# A nanobody against a hemerythrin-like domain

The surface this nanobody covered was mostly helical, with aromatic and aliphatic side chains set among many charged ones. It belongs to a hemerythrin-like domain-containing protein from Rhodospirillales.

Target sequence: MNILWLPSFETGIADIDDDHRELVESVQEIEKNLAAGDIKKCSDLFHQFIEQAAHHFEKEEAFLDSIDFPRLQFHSAVHMRLLEMGKEALKIIETNLDQEAAKKCLEEMIYFLLEDVIKADAEFKSYAQKKGIF

Starting nanobody: EVQLQASGGGFVQPGGSLRLSCAASGAISNIEYSGWFRQAPGKEREFVSAIRDGRRIMHYYADSVKGRFTISRDNSKNTVYLQMNSLRAEDTATYYCAWVVEVGDGDYEDYWGQGTQVTVSS

Nothing here was measured: the structures, and every verdict on whether a mutation helped or hurt binding, came from computation. Nanobody residues are numbered sequentially rather than by an antibody scheme.

In the starting model, the binder's framework, CDR1 and CDR2 gathered around target Gln73 and Phe74. CDR2 also reached the target helix running from Glu108 to Asp116, while CDR3 met target Arg71, Glu123 and Ser126. Each round mutated the best design so far and was compared with it.

## CDR2 and CDR3 across the charged surface

Round 1 combined R56S+V100G. Binder Arg56, in CDR2, had formed a salt bridge with target Glu108, and Val100, in CDR3, had rested against target Arg71. The variant underperformed badly in silico, and no reliable complex was predicted. Shrinking both side chains probably removed useful contact, though their shares cannot be separated.

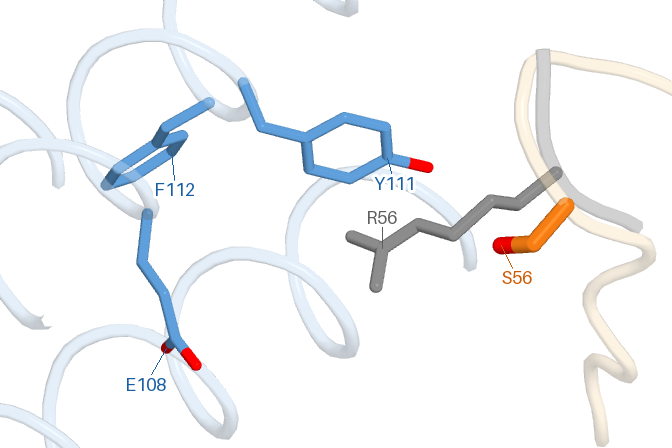
R56S near target Glu108, Tyr111 and Phe112, with the old side chain in gray, the new one in orange and target residues in blue. Here and below, any dashes link polar atoms that lie close in one sampled model; the description keeps to bonds found in a majority of the models.

Round 2 made A50K+R55Y in CDR2, where Ala50 had touched target Phe74 and Arg55 had lain against target Tyr111. This pair also fell far behind in silico, leaving the binding mode uncertain. A long, charged lysine may not fit where alanine met an aromatic ring, but the tyrosine could also have been responsible.

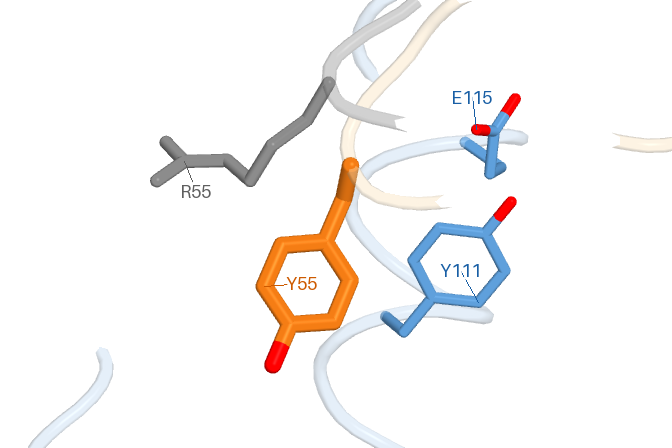
R55Y beside target Tyr111 and Glu115.

Round 3 changed all three CDRs with Y33I+G54R+Y108K. Binder Tyr33 had contacted target Phe74, Gly54 had no consistent partner, and Tyr108 had leaned on target Glu123. The variant outperformed the start in silico, and all three mutations were carried forward. Ile33 stayed on Phe74, Arg54 formed salt bridges with target Glu115 and Asp116, and Lys108 formed one with Glu123. Binder Ala98 also reached Phe74, Glu32 no longer lay close to the like-charged Glu123, and Gly106 lost a backbone hydrogen bond to target Ser126. Placing positive charges opposite acidic residues plausibly explains the gain, although no mutation was tested alone.

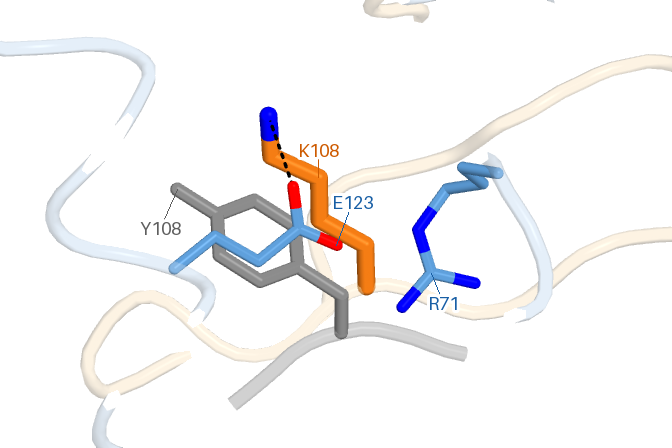
Y108K with target Arg71 and Glu123.

Round 4 tried A50V+V100S+K108N. Binder Ala50 had touched target Phe74, Val100 both Arg71 and Phe74, and Lys108 had paired with Glu123. In silico the result was far poorer, with no dependable pose. Crowding at 50, lost hydrophobic contact at 100 and lost charge at 108 were all possible causes.

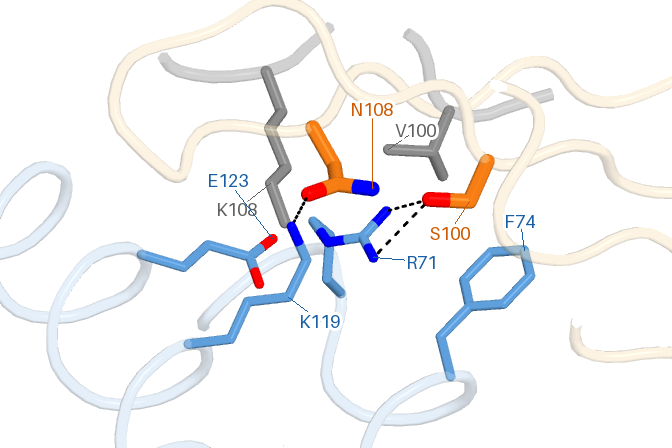
K108N and V100S among target Arg71, Phe74, Lys119 and Glu123.

Round 5 introduced R52Q+D105E. Binder Arg52 had originally formed a salt bridge with target Asp116, while Asp105 in CDR3 had no steady partner. The pair outperformed the best design so far in silico, and both were kept. Gln52 only grazed target Val78, and Glu105 stayed out of contact. Binder Phe47 gained a backbone hydrogen bond to target Gln73, and Arg54 settled against Phe112, giving up Asp116 but retaining Glu115. Thinning a cluster of arginines may have helped, but the contacts offer no clear explanation.

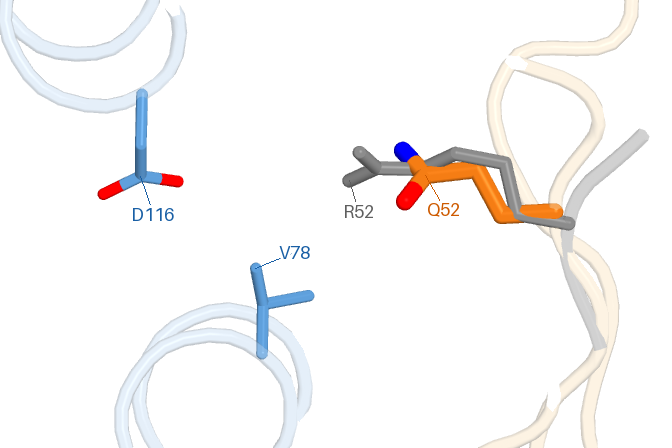
R52Q near target Val78 and Asp116.

## The CDR1 and CDR2 faces

Round 6 applied G35L+R55I+G106I. Binder Gly35 had brushed target Phe74, Arg55 had rested on Tyr111, and Gly106 had skimmed Ala122, Glu123 and Ser126. The variant underperformed by a wide margin in silico and could not be placed with confidence. Glycine allows close approach and unusual backbone angles, which either bulky replacement might have prevented.

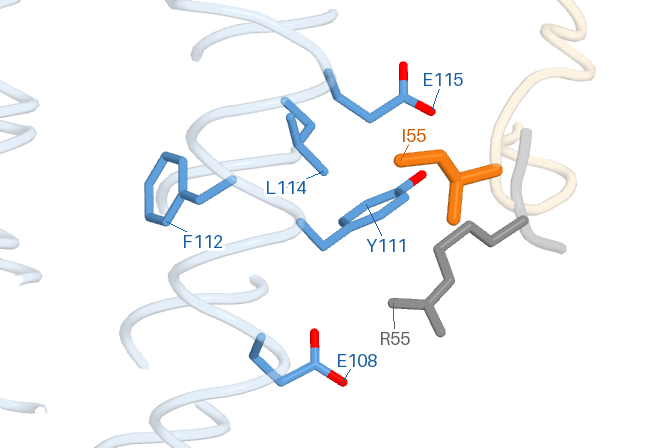
R55I beside target Glu108, Tyr111, Phe112 and Glu115.

Round 7 paired I33N+R55Y, replacing binder residues that had contacted target Phe74 and Tyr111, respectively. Predicted binding dropped sharply, and no trustworthy pose emerged. A polar asparagine is probably a poor partner for a phenyl ring. However, R55Y was shared with round 2 and could account for both results.

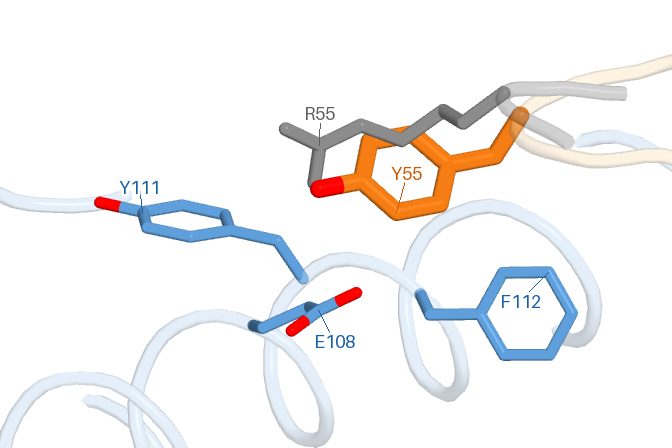
R55Y near target Glu108, Tyr111 and Phe112.

Round 8 tested R54Q+D107E+K108R. Binder Arg54 had engaged target Phe112 and Glu115 while lying near the like-charged Lys119. Asp107 had hydrogen-bonded to target Ser126, and Lys108 had touched Arg71 and paired with Glu123. The variant underperformed heavily in silico. Gln54 made no lasting contact, and Arg108 touched the same partners without the salt bridge. Glu107 kept Ser126 and added a salt bridge to target Lys130, which apparently could not offset the ion pairs lost.

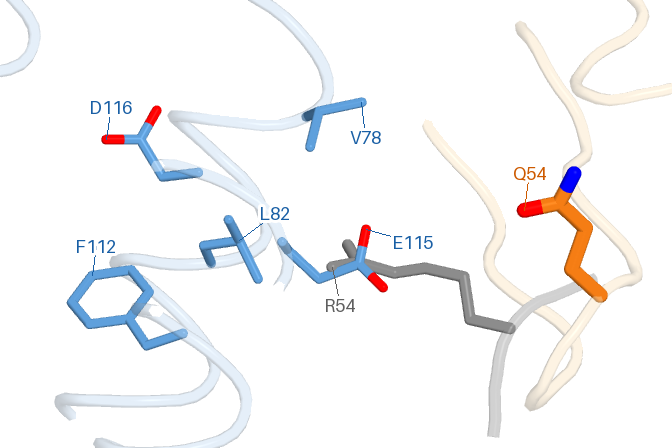
R54Q with target Phe112, Glu115 and Asp116.

Round 9 made I33L+R56S. Binder Ile33 had lain on target Phe74, and Arg56 had paired with Glu108 while packing against Phe112. The computed outcome was much worse. Leu33 still met Phe74, but Ser56 lost its hold on the target, although binder Arg55 moved onto Phe112. The short serine was the likelier cause, though the leucine could not be cleared.

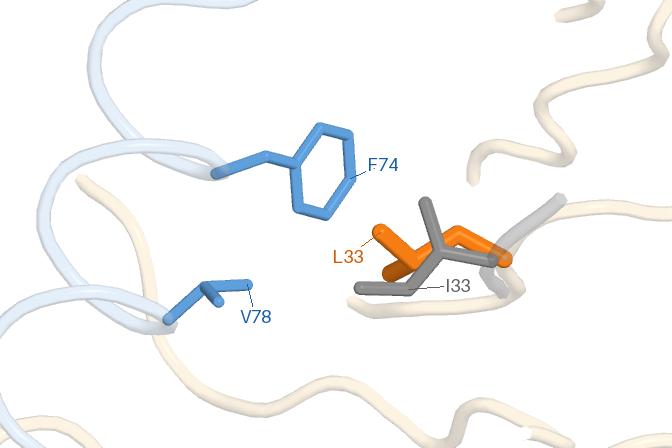
I33L beside target Phe74 and Val78.

In round 10, I33L+R56E+K108T altered the same contacts along with binder Lys108's hold on target Arg71 and Glu123. This variant, too, greatly underperformed in silico. Leu33 remained on Phe74, and Glu56 scarcely reached Phe112. Thr108 hydrogen-bonded to Arg71 and touched Glu123, while binder Arg45 lost its backbone hydrogen bond to target Gln73. Removing positive charges and adding a carboxylate near target Glu108 probably suited this acidic surface poorly.

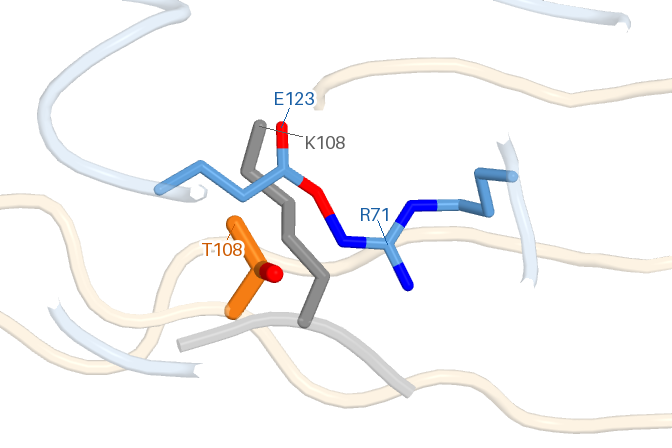
K108T with target Arg71 and Glu123.

Round 11 changed one residue, R54H, whose arginine had contacted target Phe112 and Glu115. That alone made the design underperform severely in silico. His54 made only glancing contact with target Tyr111 and Glu115. Binder Met58 also slipped off Phe112, and Lys108 off Arg71. Histidine is shorter and usually neutral, so the position appeared to need arginine's reach, its charge or both.

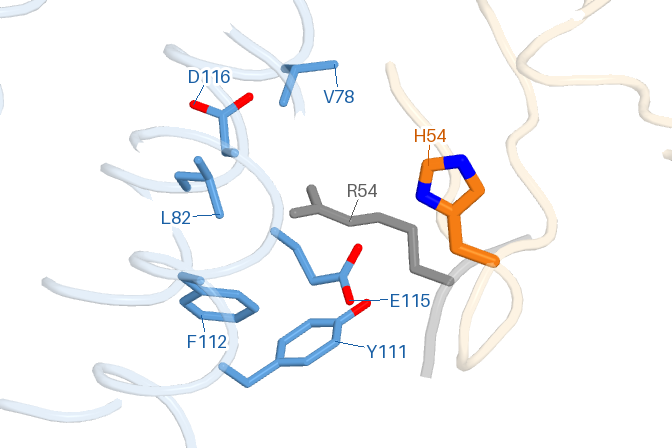
R54H near target Tyr111, Phe112, Glu115 and Asp116.

Round 12 combined E32D+R56L. Binder Glu32 had just reached target Lys119, and Arg56 had engaged Glu108 and Phe112. The variant roughly matched the best design so far in silico and was not adopted. Asp32 had no regular partner. Leu56 lost the salt bridge but stayed on Phe112, where binder Arg55 took the place of Met58. Set beside the serine and glutamate variants, this suggested that nonpolar contact could stand in for the ion pair at 56.

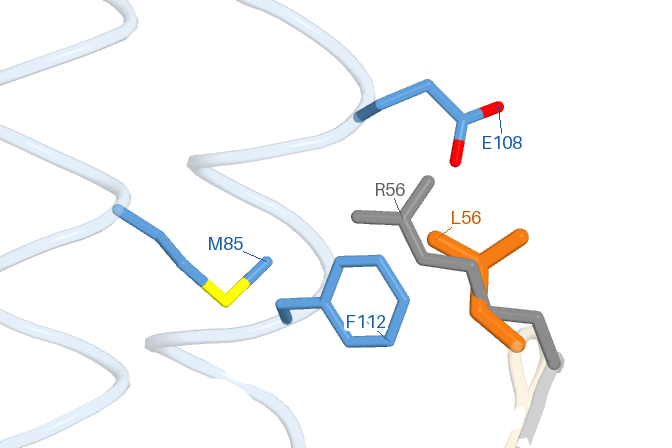
R56L among target Met85, Glu108 and Phe112.

Round 13 tried S34N+R54W+R55F. Binder Ser34 had grazed target Phe74, Arg54 had met Phe112 and Glu115, and Arg55 had lain on Tyr111. The variant underperformed in silico. Asn34 remained marginal, Trp54 packed against target Leu82 and Asp116, and Phe55 against Phe112. Binder Phe47 lost its hydrogen bond to Gln73, and Ala98 left Phe74. Aromatic packing seemed an incomplete substitute for charge here.

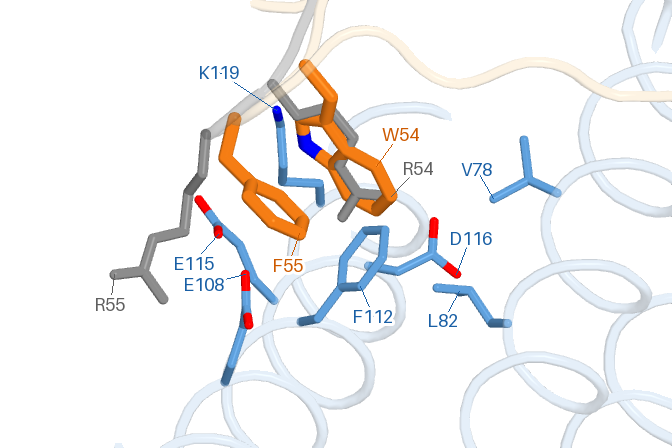
R54W and R55F near target Leu82, Phe112, Glu115 and Asp116.

## Around target Phe74 and the flanking acidic residues

Round 14 made the reversion I33Y, where the binder's isoleucine had contacted target Phe74. In silico, performance was about level, and Ile33 stayed. Tyr33 touched both Phe74 and Arg71. Binder Tyr60 gained Phe74 and Asp63 gained target Met80, but Phe37 and Ala98 lost their packing. These changes may have cancelled out, and the tie suggested that round 3 owed its gain mainly to the other mutations.

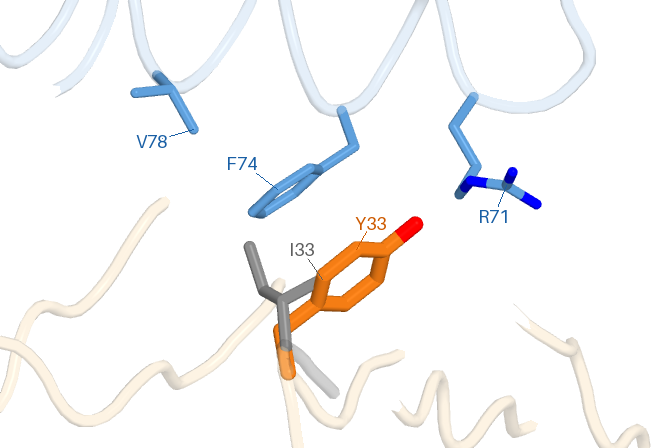
I33Y with target Arg71, Phe74 and Val78.

Round 15 tested E32W, at a CDR1 glutamate that had made only slight contact with target Lys119. This single mutation outperformed the best design so far in silico and was carried forward. Trp32 packed against target Phe74 and His75, while binder Arg54 shifted its salt bridge from Glu115 to Asp116. The broad indole probably turned an underused position into extra cover for the aromatic patch.

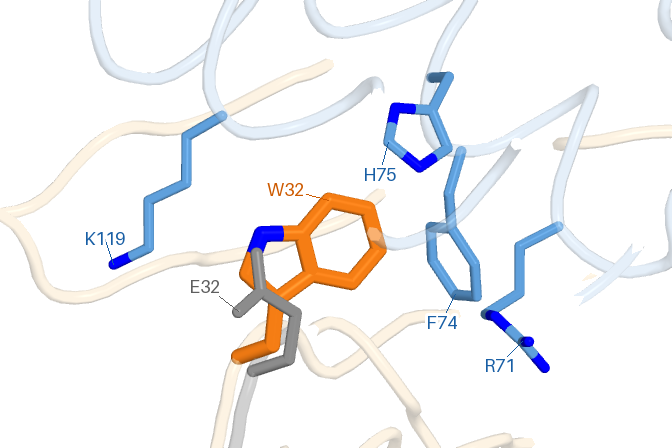
E32W among target Arg71, Phe74, His75 and Lys119.

Round 16 introduced S34Y+G35L+R54A. Binder Ser34 and Gly35 had lightly touched target Phe74, and Arg54 had engaged Phe112 and Asp116. The variant underperformed drastically in silico and yielded no convincing complex. Losing Arg54 might have been enough, and the larger CDR1 side chains may have added crowding.

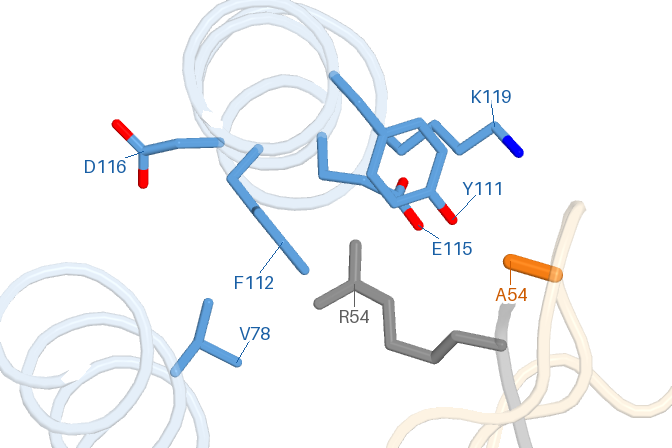
R54A near target Phe112, Glu115 and Asp116.

Round 17 paired G35F+M58Y. Binder Gly35 had sat at the edge of target Phe74, and Met58 against target Met85. Predicted binding was far weaker, with the pose unresolved. As with leucine, there may have been no room for a large residue at 35, although a rigid ring replacing the flexible Met58 was also suspect.

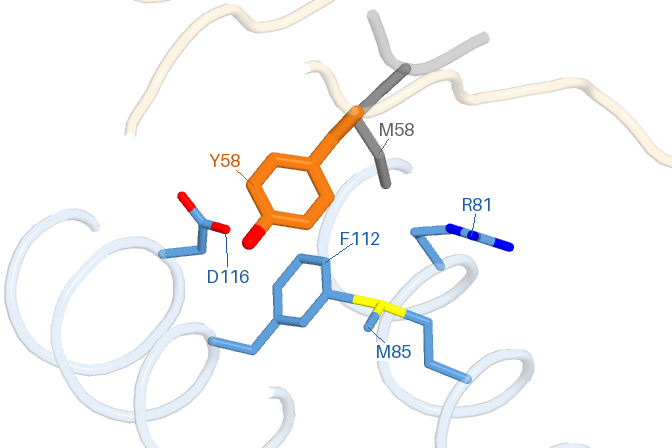
M58Y with target Arg81, Met85, Phe112 and Asp116.

Round 18 made K108S alone, removing the binder lysine that had touched target Arg71 and formed a salt bridge with Glu123. The design underperformed by a large margin in silico. Ser108 managed a hydrogen bond to Glu123, but binder Phe47 lost its hydrogen bond to Gln73 and Arg54 left Phe112. A short, neutral side chain apparently could not replace lysine's charge and reach.

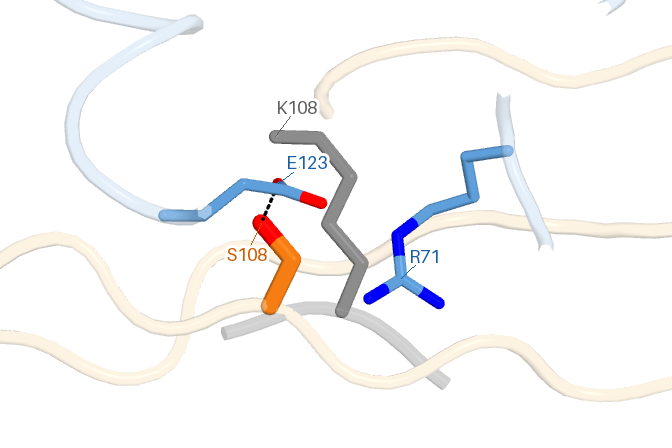
K108S beside target Arg71 and Glu123.

## What this target wants from a binder

The best design overall came from round 15 and carried E32W+Y33I+R52Q+G54R+D105E+Y108K. It far outperformed the start in silico, with a confidently predicted interface.

Final nanobody: EVQLQASGGGFVQPGGSLRLSCAASGAISNIWISGWFRQAPGKEREFVSAIQDRRRIMHYYADSVKGRFTISRDNSKNTVYLQMNSLRAEDTATYYCAWVVEVGEGDKEDYWGQGTQVTVSS

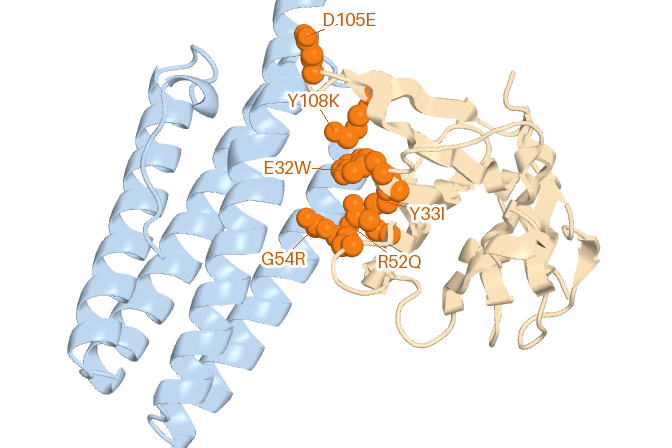
The whole final complex, with the target in pale blue, the binder in pale orange and side chains that differ from the start as orange spheres.

The predictions favored nonpolar cover around target Phe74, supplied by binder Trp32, Ile33, Phe37, Phe47, Ala50, Ala98 and Val100. Tryptophan at 32 was the only gain traced to a single mutation, and tyrosine served about as well as isoleucine at 33.

On the flanks, they favored long, positive side chains: binder Arg54 facing target Phe112, Glu115 and Asp116, and Lys108 facing target Glu123. Single substitutions at either position were very costly. Position 56 appeared to need enough reach to engage target Glu108 or Phe112, with arginine or leucine acceptable. Binder Arg45, Tyr60, Lys66, Asp107 and Asp110 completed the modelled interface at target Gln73, Ala77 to Arg81, Glu84, Ser126 and Arg71, respectively, but were never tested alone.

The predictions argued against short or neutral replacements for Arg54 and Lys108. More tentatively, since these appeared only in combinations, they disfavored enlarging Gly35 or Ala50, shrinking Val100, replacing Arg55, and putting serine or glutamate at 56.